# A minibinder against a DUF1036 domain protein

The surface this binder covers has a greasy N-terminal helix, a sheet bearing aromatic and basic side chains, and several polar loops. It belongs to a DUF1036 domain-containing protein from an unclassified Chamaesiphon. The 94-residue binder meets it with three helices and a long tail.

Target: MKRLLTILGIISTVGTIGWASEVRAELTLCNRFDRPVYLAFSHKKADRPQLGAIVKGWWYAKPGQCQTVYSNSLNNRENYSYYAISDDGKQKWQAENTSSEVCISDRGFDLTNAEVSGKQAQCTAPSYPVRFQSIDTKDRQNVTFDLKN

Starting design: NALAELVEAMLEYLEEELEELKEDHPDYNTKNADRSIEILKELIEEAENEEDPEEKQSILEDALEVAEIIAREIERAQKGGDGEGNSGDNSPNQ

Here is the predicted structure of the unmutated complex.
């Protein structure tokens, strides 16, 4: 186990150094609601169908706080989406239709192939499907998206 | 290609760590990690067969992301299965 933790530290450092020191695309979600929110983020590459949707959670954002949920290049051949829920569970940000379901988990998670699509897709326990809201990046490299009431 | 060497080294390492996880926590559901390992292997093979340097780099960057996903899952599982999210102890269901 010590070797895995060391390698993860090295890999994480290399990845984050790249985004901090060069021109980087980023996608930022800002909490403009009056309570803390939990955020999940998903992206899917049309040219990598074997990956399916990649989904990650949870970011925590206090009122007025922003979280950078994606630091890789943005492009029109990828789909980006998010899910958010207020800390009291009463406010949710998600699509109205069920064709947008992505697997999430109550604890922190990173999942591949997390897209739910019709009769073939199922979330692997303990993950479960939730509707995500698509993000239109409009061909921009830096996108800030506000979560409002 | 340094990124290719890194990703291949990560695959070998992660396969060993996943086997250790199965021994340490035989009741842990490894289906997500198993699937992600297969995806990682497929991406590495695609990159090896790709002649365009830009596309090869793109494939390897996706492979690195998958490798990091596997590594994070193993780390969470070895810490008791209730591991951390991308921002520490965050959990909406309390």
């Amino acid at each position: 186990m010590k070797r895995l933790l060391t390698i993860l530290g090295i890999i994480s450092t290399v990845g984050t150094i790249g985004w901090a020191s060069e021109v980087r695309a980023e996608l930022t979600l800002c909490n403009r609601f009056d309570r803390p929110v939990y955020l999940a983020f998903s992206h899917k590459k049309a040219d990598r169908p074997q990956l399916g949707a990649i989904v990650k959670g949870w970011w925590y954002a206090k009122p007025g706080q922003c979280q950078t949920v994606y630091s890789n290049s943005l492009n029109n051949r990828e789909n980006y989406s998010y899910y958010a829920i207020s800390d009291d569970g009463k406010q949710k940000w998600q699509a109205e239709n069920t064709s947008s379901e992505v697997c999430i988990s109550d604890r922190g998670f990173d999942l591949t192939n997390a897209e739910v699509s019709g009769k073939q897709a199922q979330c692997t326990a303990p993950s479960y499907p939730v509707r995500f809201q698509s993000i239109d990046t409009k061909d921009r490299q830096n996108v800030t998206f506000d979560l409002k009431n | 290609n340094a990124l290719a060497e890194l990703v291949e080294a990560m695959l070998e390492y992660l396969e060993e760590e996943l086997e250790e996880l199965k021994e340490d926590h035989p009741d842990y559901n490894t289906k997500n990690a198993d699937r992600s390992i297969e995806i990682l292997k497929e991406l590495i093979e695609e990159a090896e067969n790709e002649e365009d340097p830009e596309e090869k780099q793109s494939i390897l960057e996706d492979a690195l992301e998958v490798a990091e996903i596997i590594a994070r899952e193993i780390e969470r599982a070895q810490k008791g299965g209730d591991g951390e999210g991308n921002s520490g102890d965050n959990s909406p269901n309390q």

All structures here are computed, and each outcome is a calculated assessment of the interface rather than a measurement. Edits always refer to the binder, and each mutant is built on, and compared with, the best design so far.

## Helix 3 and the tail

What does V66L/S91M do? In helix 3, Val66 grazes target Leu51, while the tail's Ser91 hydrogen-bonds to target Tyr38 and Asp106.

Prediction: The mutant ranks lower. Leu66 reaches target Leu51 and Thr112, but Met91 makes only glancing contacts, and Ile69 leaves target Ile54. The added bulk may unsettle neighbouring contacts.

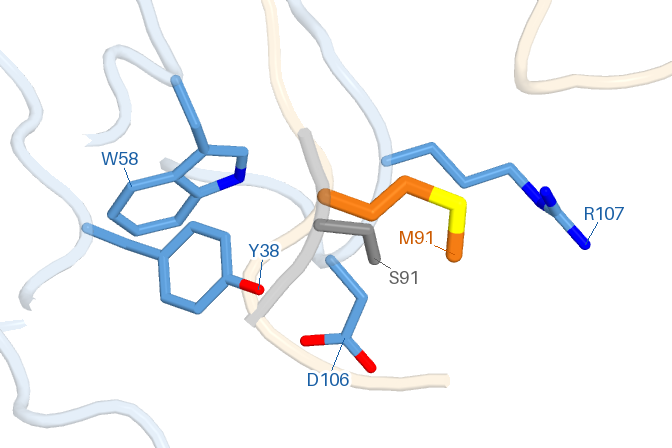
S91M near target Tyr38, Trp58 and Asp106, with the old side chain gray, the new one orange and target residues blue. The close-ups each come from a single predicted structure, whose polar contacts are dashed; only those that persist from model to model count as bonds in the text.

And S58D/N90Y/P92I? Ser58, in helix 3, hydrogen-bonds to target Arg48. The tail's Asn90 and Pro92 lie against target Tyr38 and Trp58.

Prediction: This ranks higher and is carried forward. Asp58 only brushes Arg48, and Ser91 loses its hydrogen bonds, but Tyr90 and Ile92 cover the aromatic patch and bond backbone to backbone with target Gly108 and Asp106, respectively. Unlike proline, isoleucine has a backbone NH to donate, which may help, though no edit is isolated.

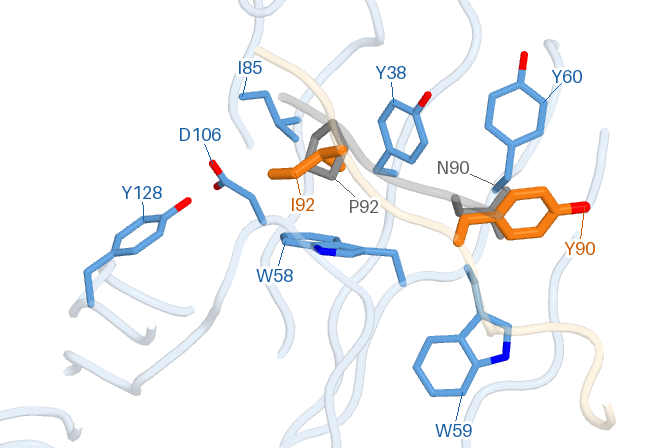
N90Y and P92I beside target Tyr38, Trp58, Tyr60 and Asp106.

## Helical faces and polar loops

Does one extra methylene matter in N32Q? Asn32, in helix 2, rests against target Leu111.

Prediction: The mutant ranks far lower. Gln32 bonds to the backbone of target Asp110, while Lys31, Arg35 and Glu46 lose contacts. The longer side chain probably shifts helix 2.

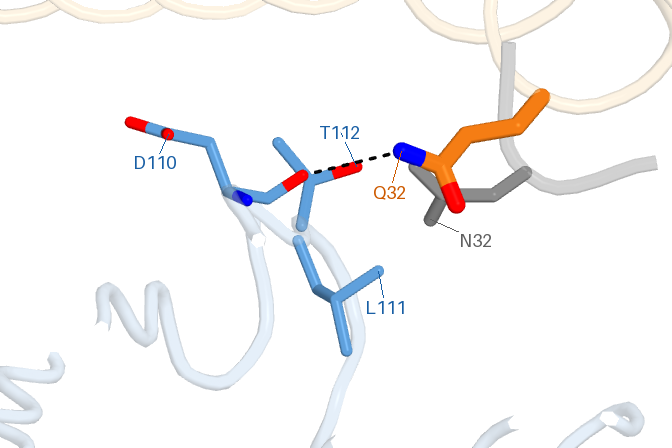
N32Q with target Asp110, Leu111 and Thr112.

How does E17D/E55I/L64Y fare? Glu17 (helix 1) and Glu55 (helix 3) form salt bridges with target Arg3 and Arg48, respectively. Leu64, in helix 3, has no lasting partner.

Prediction: It ranks lower. Tyr64 finds target Leu8 and Trp19, but Asp17 merely touches target Met1, and Ile55 engages nothing. The lost charge pairs may outweigh the new packing.

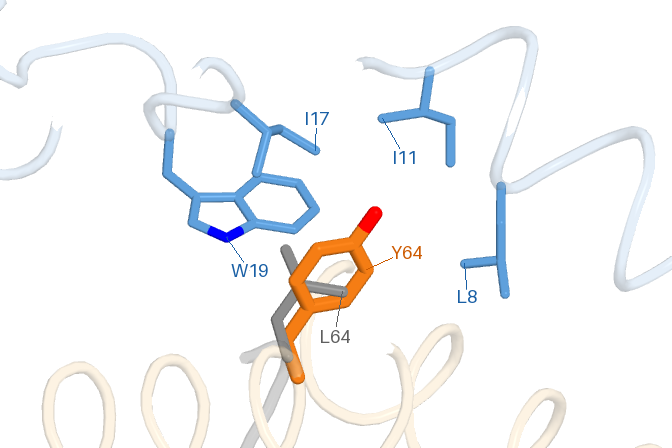
L64Y near target Leu8, Ile11 and Trp19.

What about S91T? The tail's Ser91 now only skims target Tyr38 and the Asp106–Gly108 loop.

Prediction: The rank holds about level, so serine stays. Thr91 sits closer against target Asp106 and Arg107, while Gly81 loses its bond to Arg107, perhaps an even trade.

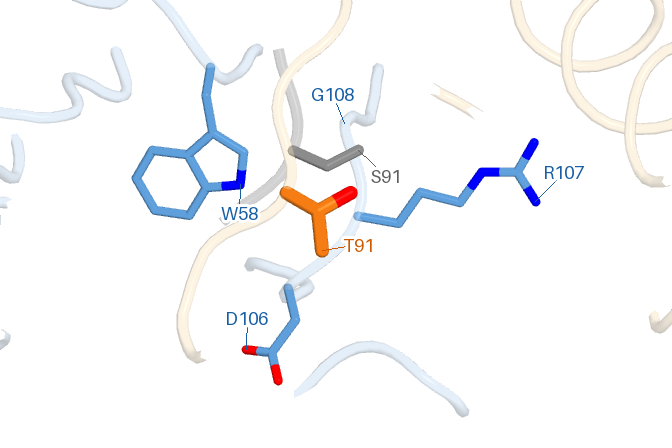
S91T beside target Asp106, Arg107 and Gly108.

What follows from E17L/L43K/G80M? Glu17 pairs with target Arg3, Leu43 in helix 2 grazes target Arg48, Gln50 and Leu51, and the tail's Gly80 is free.

Prediction: This one ranks far lower, and the binder cannot be placed reliably. A lysine near Arg48 could be repelled, and leucine cannot keep the salt bridge, but the causes cannot be separated.

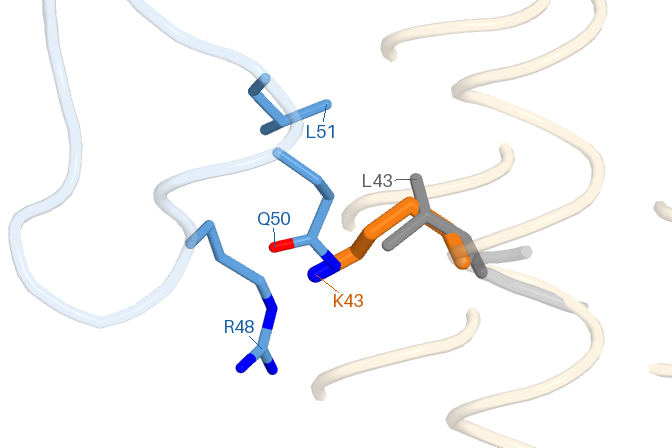
L43K, laid onto the earlier design's pose, with target Arg48, Gln50 and Leu51.

Where does E20I/E55A land? Glu20, in helix 1, pairs with target Arg3, and Glu55 with target Arg48.

Prediction: It ranks lower. Ile20 touches target Met1 and Ala55 is unengaged, though Glu46 picks up Arg48. Both mutants without Glu55 drop, suggesting that its charge helps, but each also removes a bridge to Arg3.

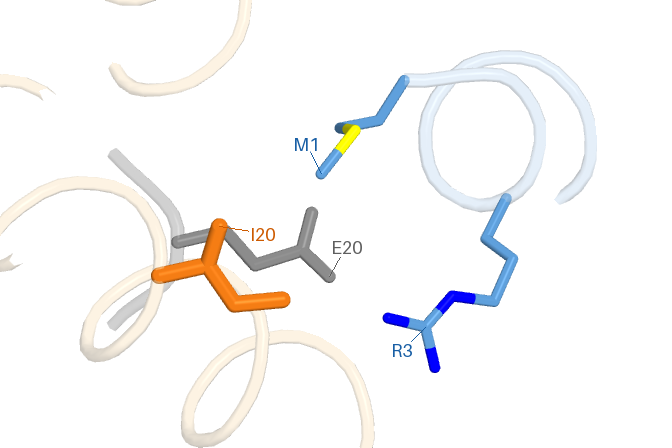
E20I near target Met1 and Arg3.

What happens with L3R? Leu3, early in helix 1, leans on target Trp19.

Prediction: The rank hardly moves, and leucine stays. Arg3 of the binder only skims target Gly18, so the tryptophan contact seems dispensable.

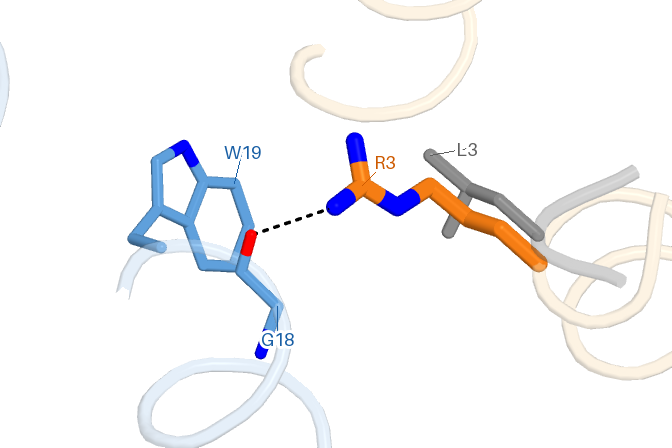
L3R beside target Gly18 and Trp19.

What does a ring do in R35Y? Arg35, in helix 2, bonds to the backbone of target Thr112 and touches Asn113.

Prediction: The mutant ranks lower. Tyr35 keeps Asn113 but bonds to the backbone of target Gln50 instead. A flexible hydrogen-bond donor may suit the Thr112 loop better.

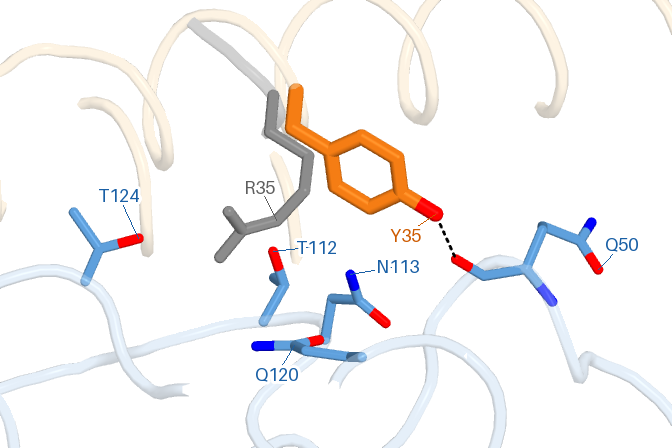
R35Y among target Gln50, Thr112 and Asn113.

And a ring in R72F? Arg72, in helix 3, forms a salt bridge with target Asp110.

Prediction: It ranks far lower, with no dependable binding arrangement. Phenylalanine offers a carboxylate neither charge nor hydrogen bonds, so this pair likely anchors the helix.

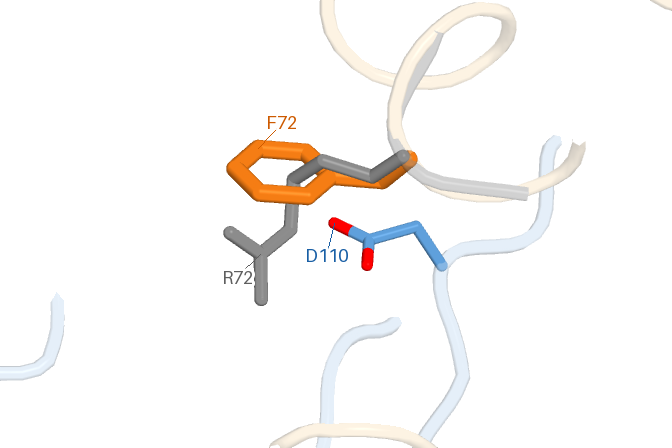
R72F, laid onto the earlier design's pose, with target Asp110.

## Along helix 2

How does E46L/Q78E compare? Glu46, in helix 2, hydrogen-bonds to target Gln50. Gln78, in helix 3, has no regular contact.

Prediction: The pair ranks higher and is kept. Leu46 only brushes target Arg48 and Gln50, and Glu78 target Leu4, so their own contacts explain little. Leu43 now meets target Arg48 and Asp62 meets target Leu51, suggesting a favorable resettling.

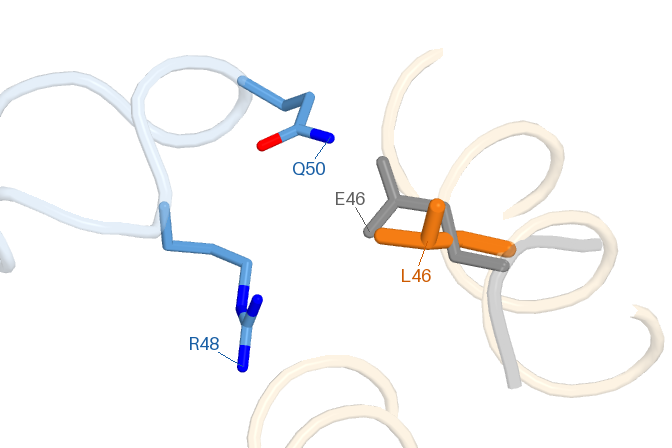
E46L near target Arg48 and Gln50.

What comes of S36D? Ser36, in helix 2, hydrogen-bonds to target Thr112.

Prediction: This ranks higher and joins the best design so far. Asp36 keeps the bond and sits more snugly against Thr112. Ile39 and Leu43 settle onto target Gln50, though Asn29, Lys31 and Asn32 lose contacts. A carboxylate, a strong acceptor, probably suits the threonine better.

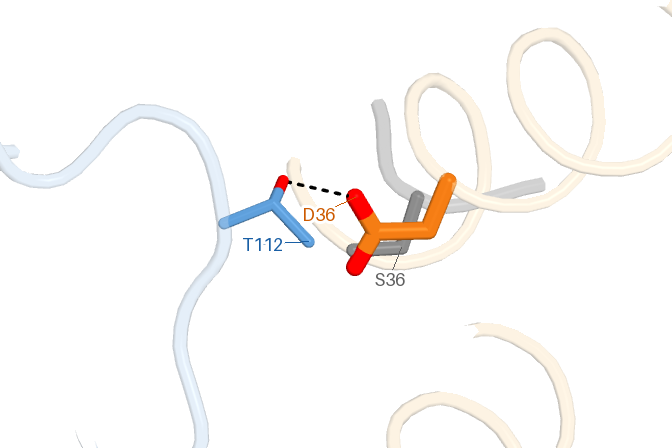
S36D with target Thr112.

## The N-terminal helix, the sheet and their partners

What does E17D/N86S change? At this stage neither Glu17 in helix 1 nor Asn86 in the tail holds on to the target.

Prediction: It ranks about the same and is set aside. Asp17 grazes target Leu4 and Ser86 stays free. With no salt bridge left at position 17, shortening it apparently costs little.

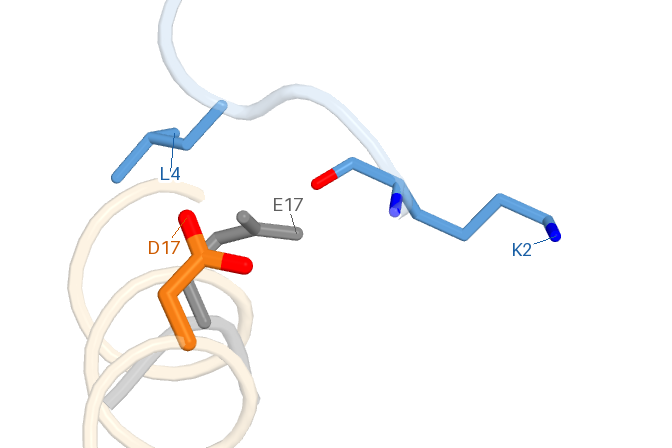
E17D near target Lys2 and Leu4.

How does helix 3 take I69P/E75I? Ile69 lies against target Ile54 and Asp110, and Glu75 against target Leu5.

Prediction: The mutant ranks far lower. Pro69 touches target Asp110 and Thr112 but leaves Ile54, Ile75 moves to target Leu4, and Glu65 loses target His43 and Ile54. A helix-distorting proline is the likelier culprit, though it is not tested alone.

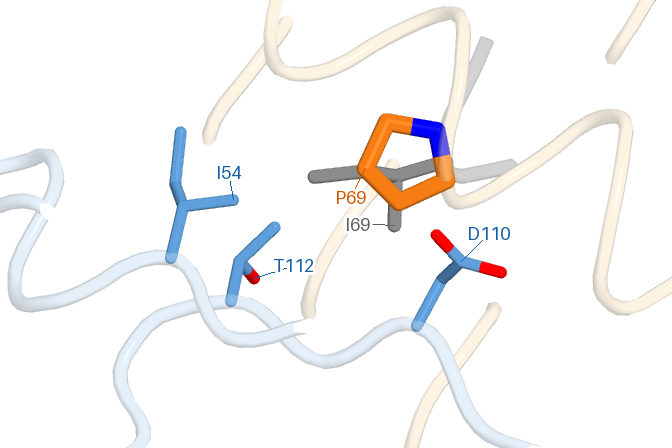
I69P among target Ile54, Asp110 and Thr112.

What of E51D/Y90G? Glu51, in a binder loop, makes no lasting contact, while Tyr90 rests on target Tyr38 and Tyr60.

Prediction: The rank is essentially unchanged, so neither edit is kept. Asp51 stays free, and Gly90 bonds backbone to backbone with target Gly108. Asp82 and Asn86 gain polar contacts, so the tail may compensate for the missing ring.

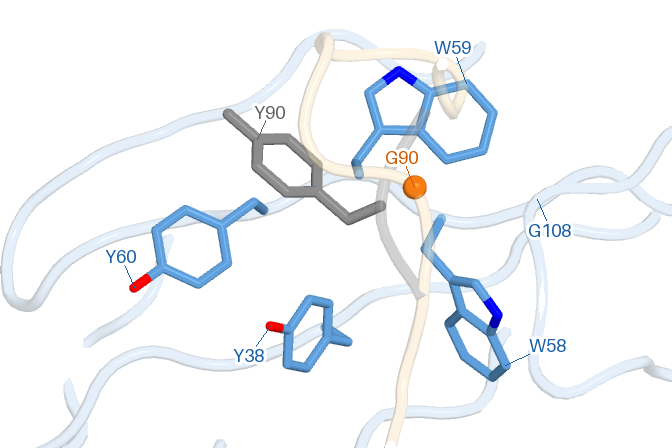
Y90G near target Tyr38, Tyr60 and Gly108.

What does A71I bring? Ala71, in helix 3, touches target Leu8.

Prediction: It ranks about level, and alanine remains. Ile71 has no persistent contact, so extra bulk here seems to add nothing.

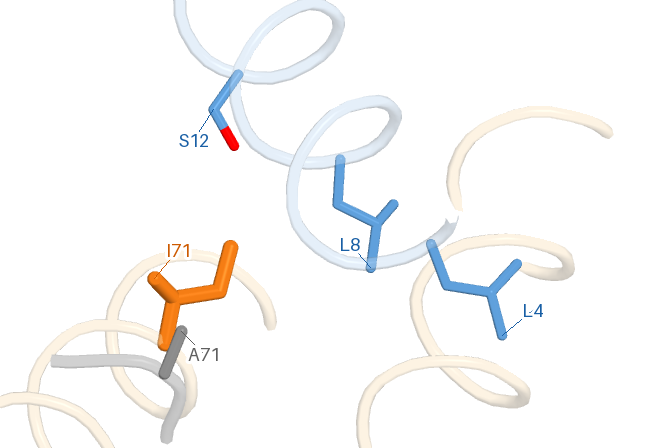
A71I beside target Leu4, Leu8 and Ser12.

## The whole interface

The best design overall carries S36D/E46L/S58D/Q78E/N90Y/P92I. It ranks far higher than the start, and its interface is predicted with confidence.

Final design: NALAELVEAMLEYLEEELEELKEDHPDYNTKNADRDIEILKELIELAENEEDPEEKQDILEDALEVAEIIAREIERAEKGGDGEGNSGDYSINQ

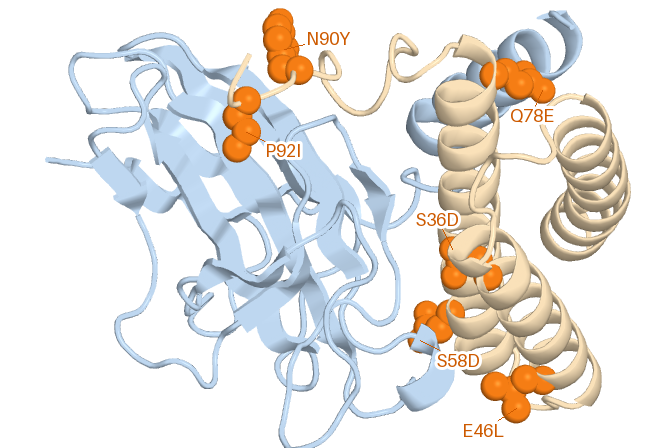
The final complex, with the target pale blue, the binder pale orange and side chains that differ from the start as orange spheres.

The predictions favor an unbroken helix 3 with charges that complement the target's. Arg72, backed by Arg76, pairs with target Asp110. Acidic Glu55, Asp62 and Glu65 face target Arg48, Lys45 and Lys56, and hydrophobic Ile69 covers target Ile54.

In helix 2, they favor Arg35 and Asp36 bonding to target Thr112, with asparagine rather than glutamine at 32. Binder Met10, Tyr13, Ala71 and Ile74 supply nonpolar cover for the target's N-terminal helix. In the tail, Ile92 combines packing against target Tyr38 and Trp58 with a backbone bond to Asp106, while the ring at 90 appears optional.

The predictions disfavor aromatic replacements for Arg35 or Arg72 and lengthening Asn32. On the weaker evidence of combined edits, they also argue against proline at 69, lysine at 43 and removing the acid at 55.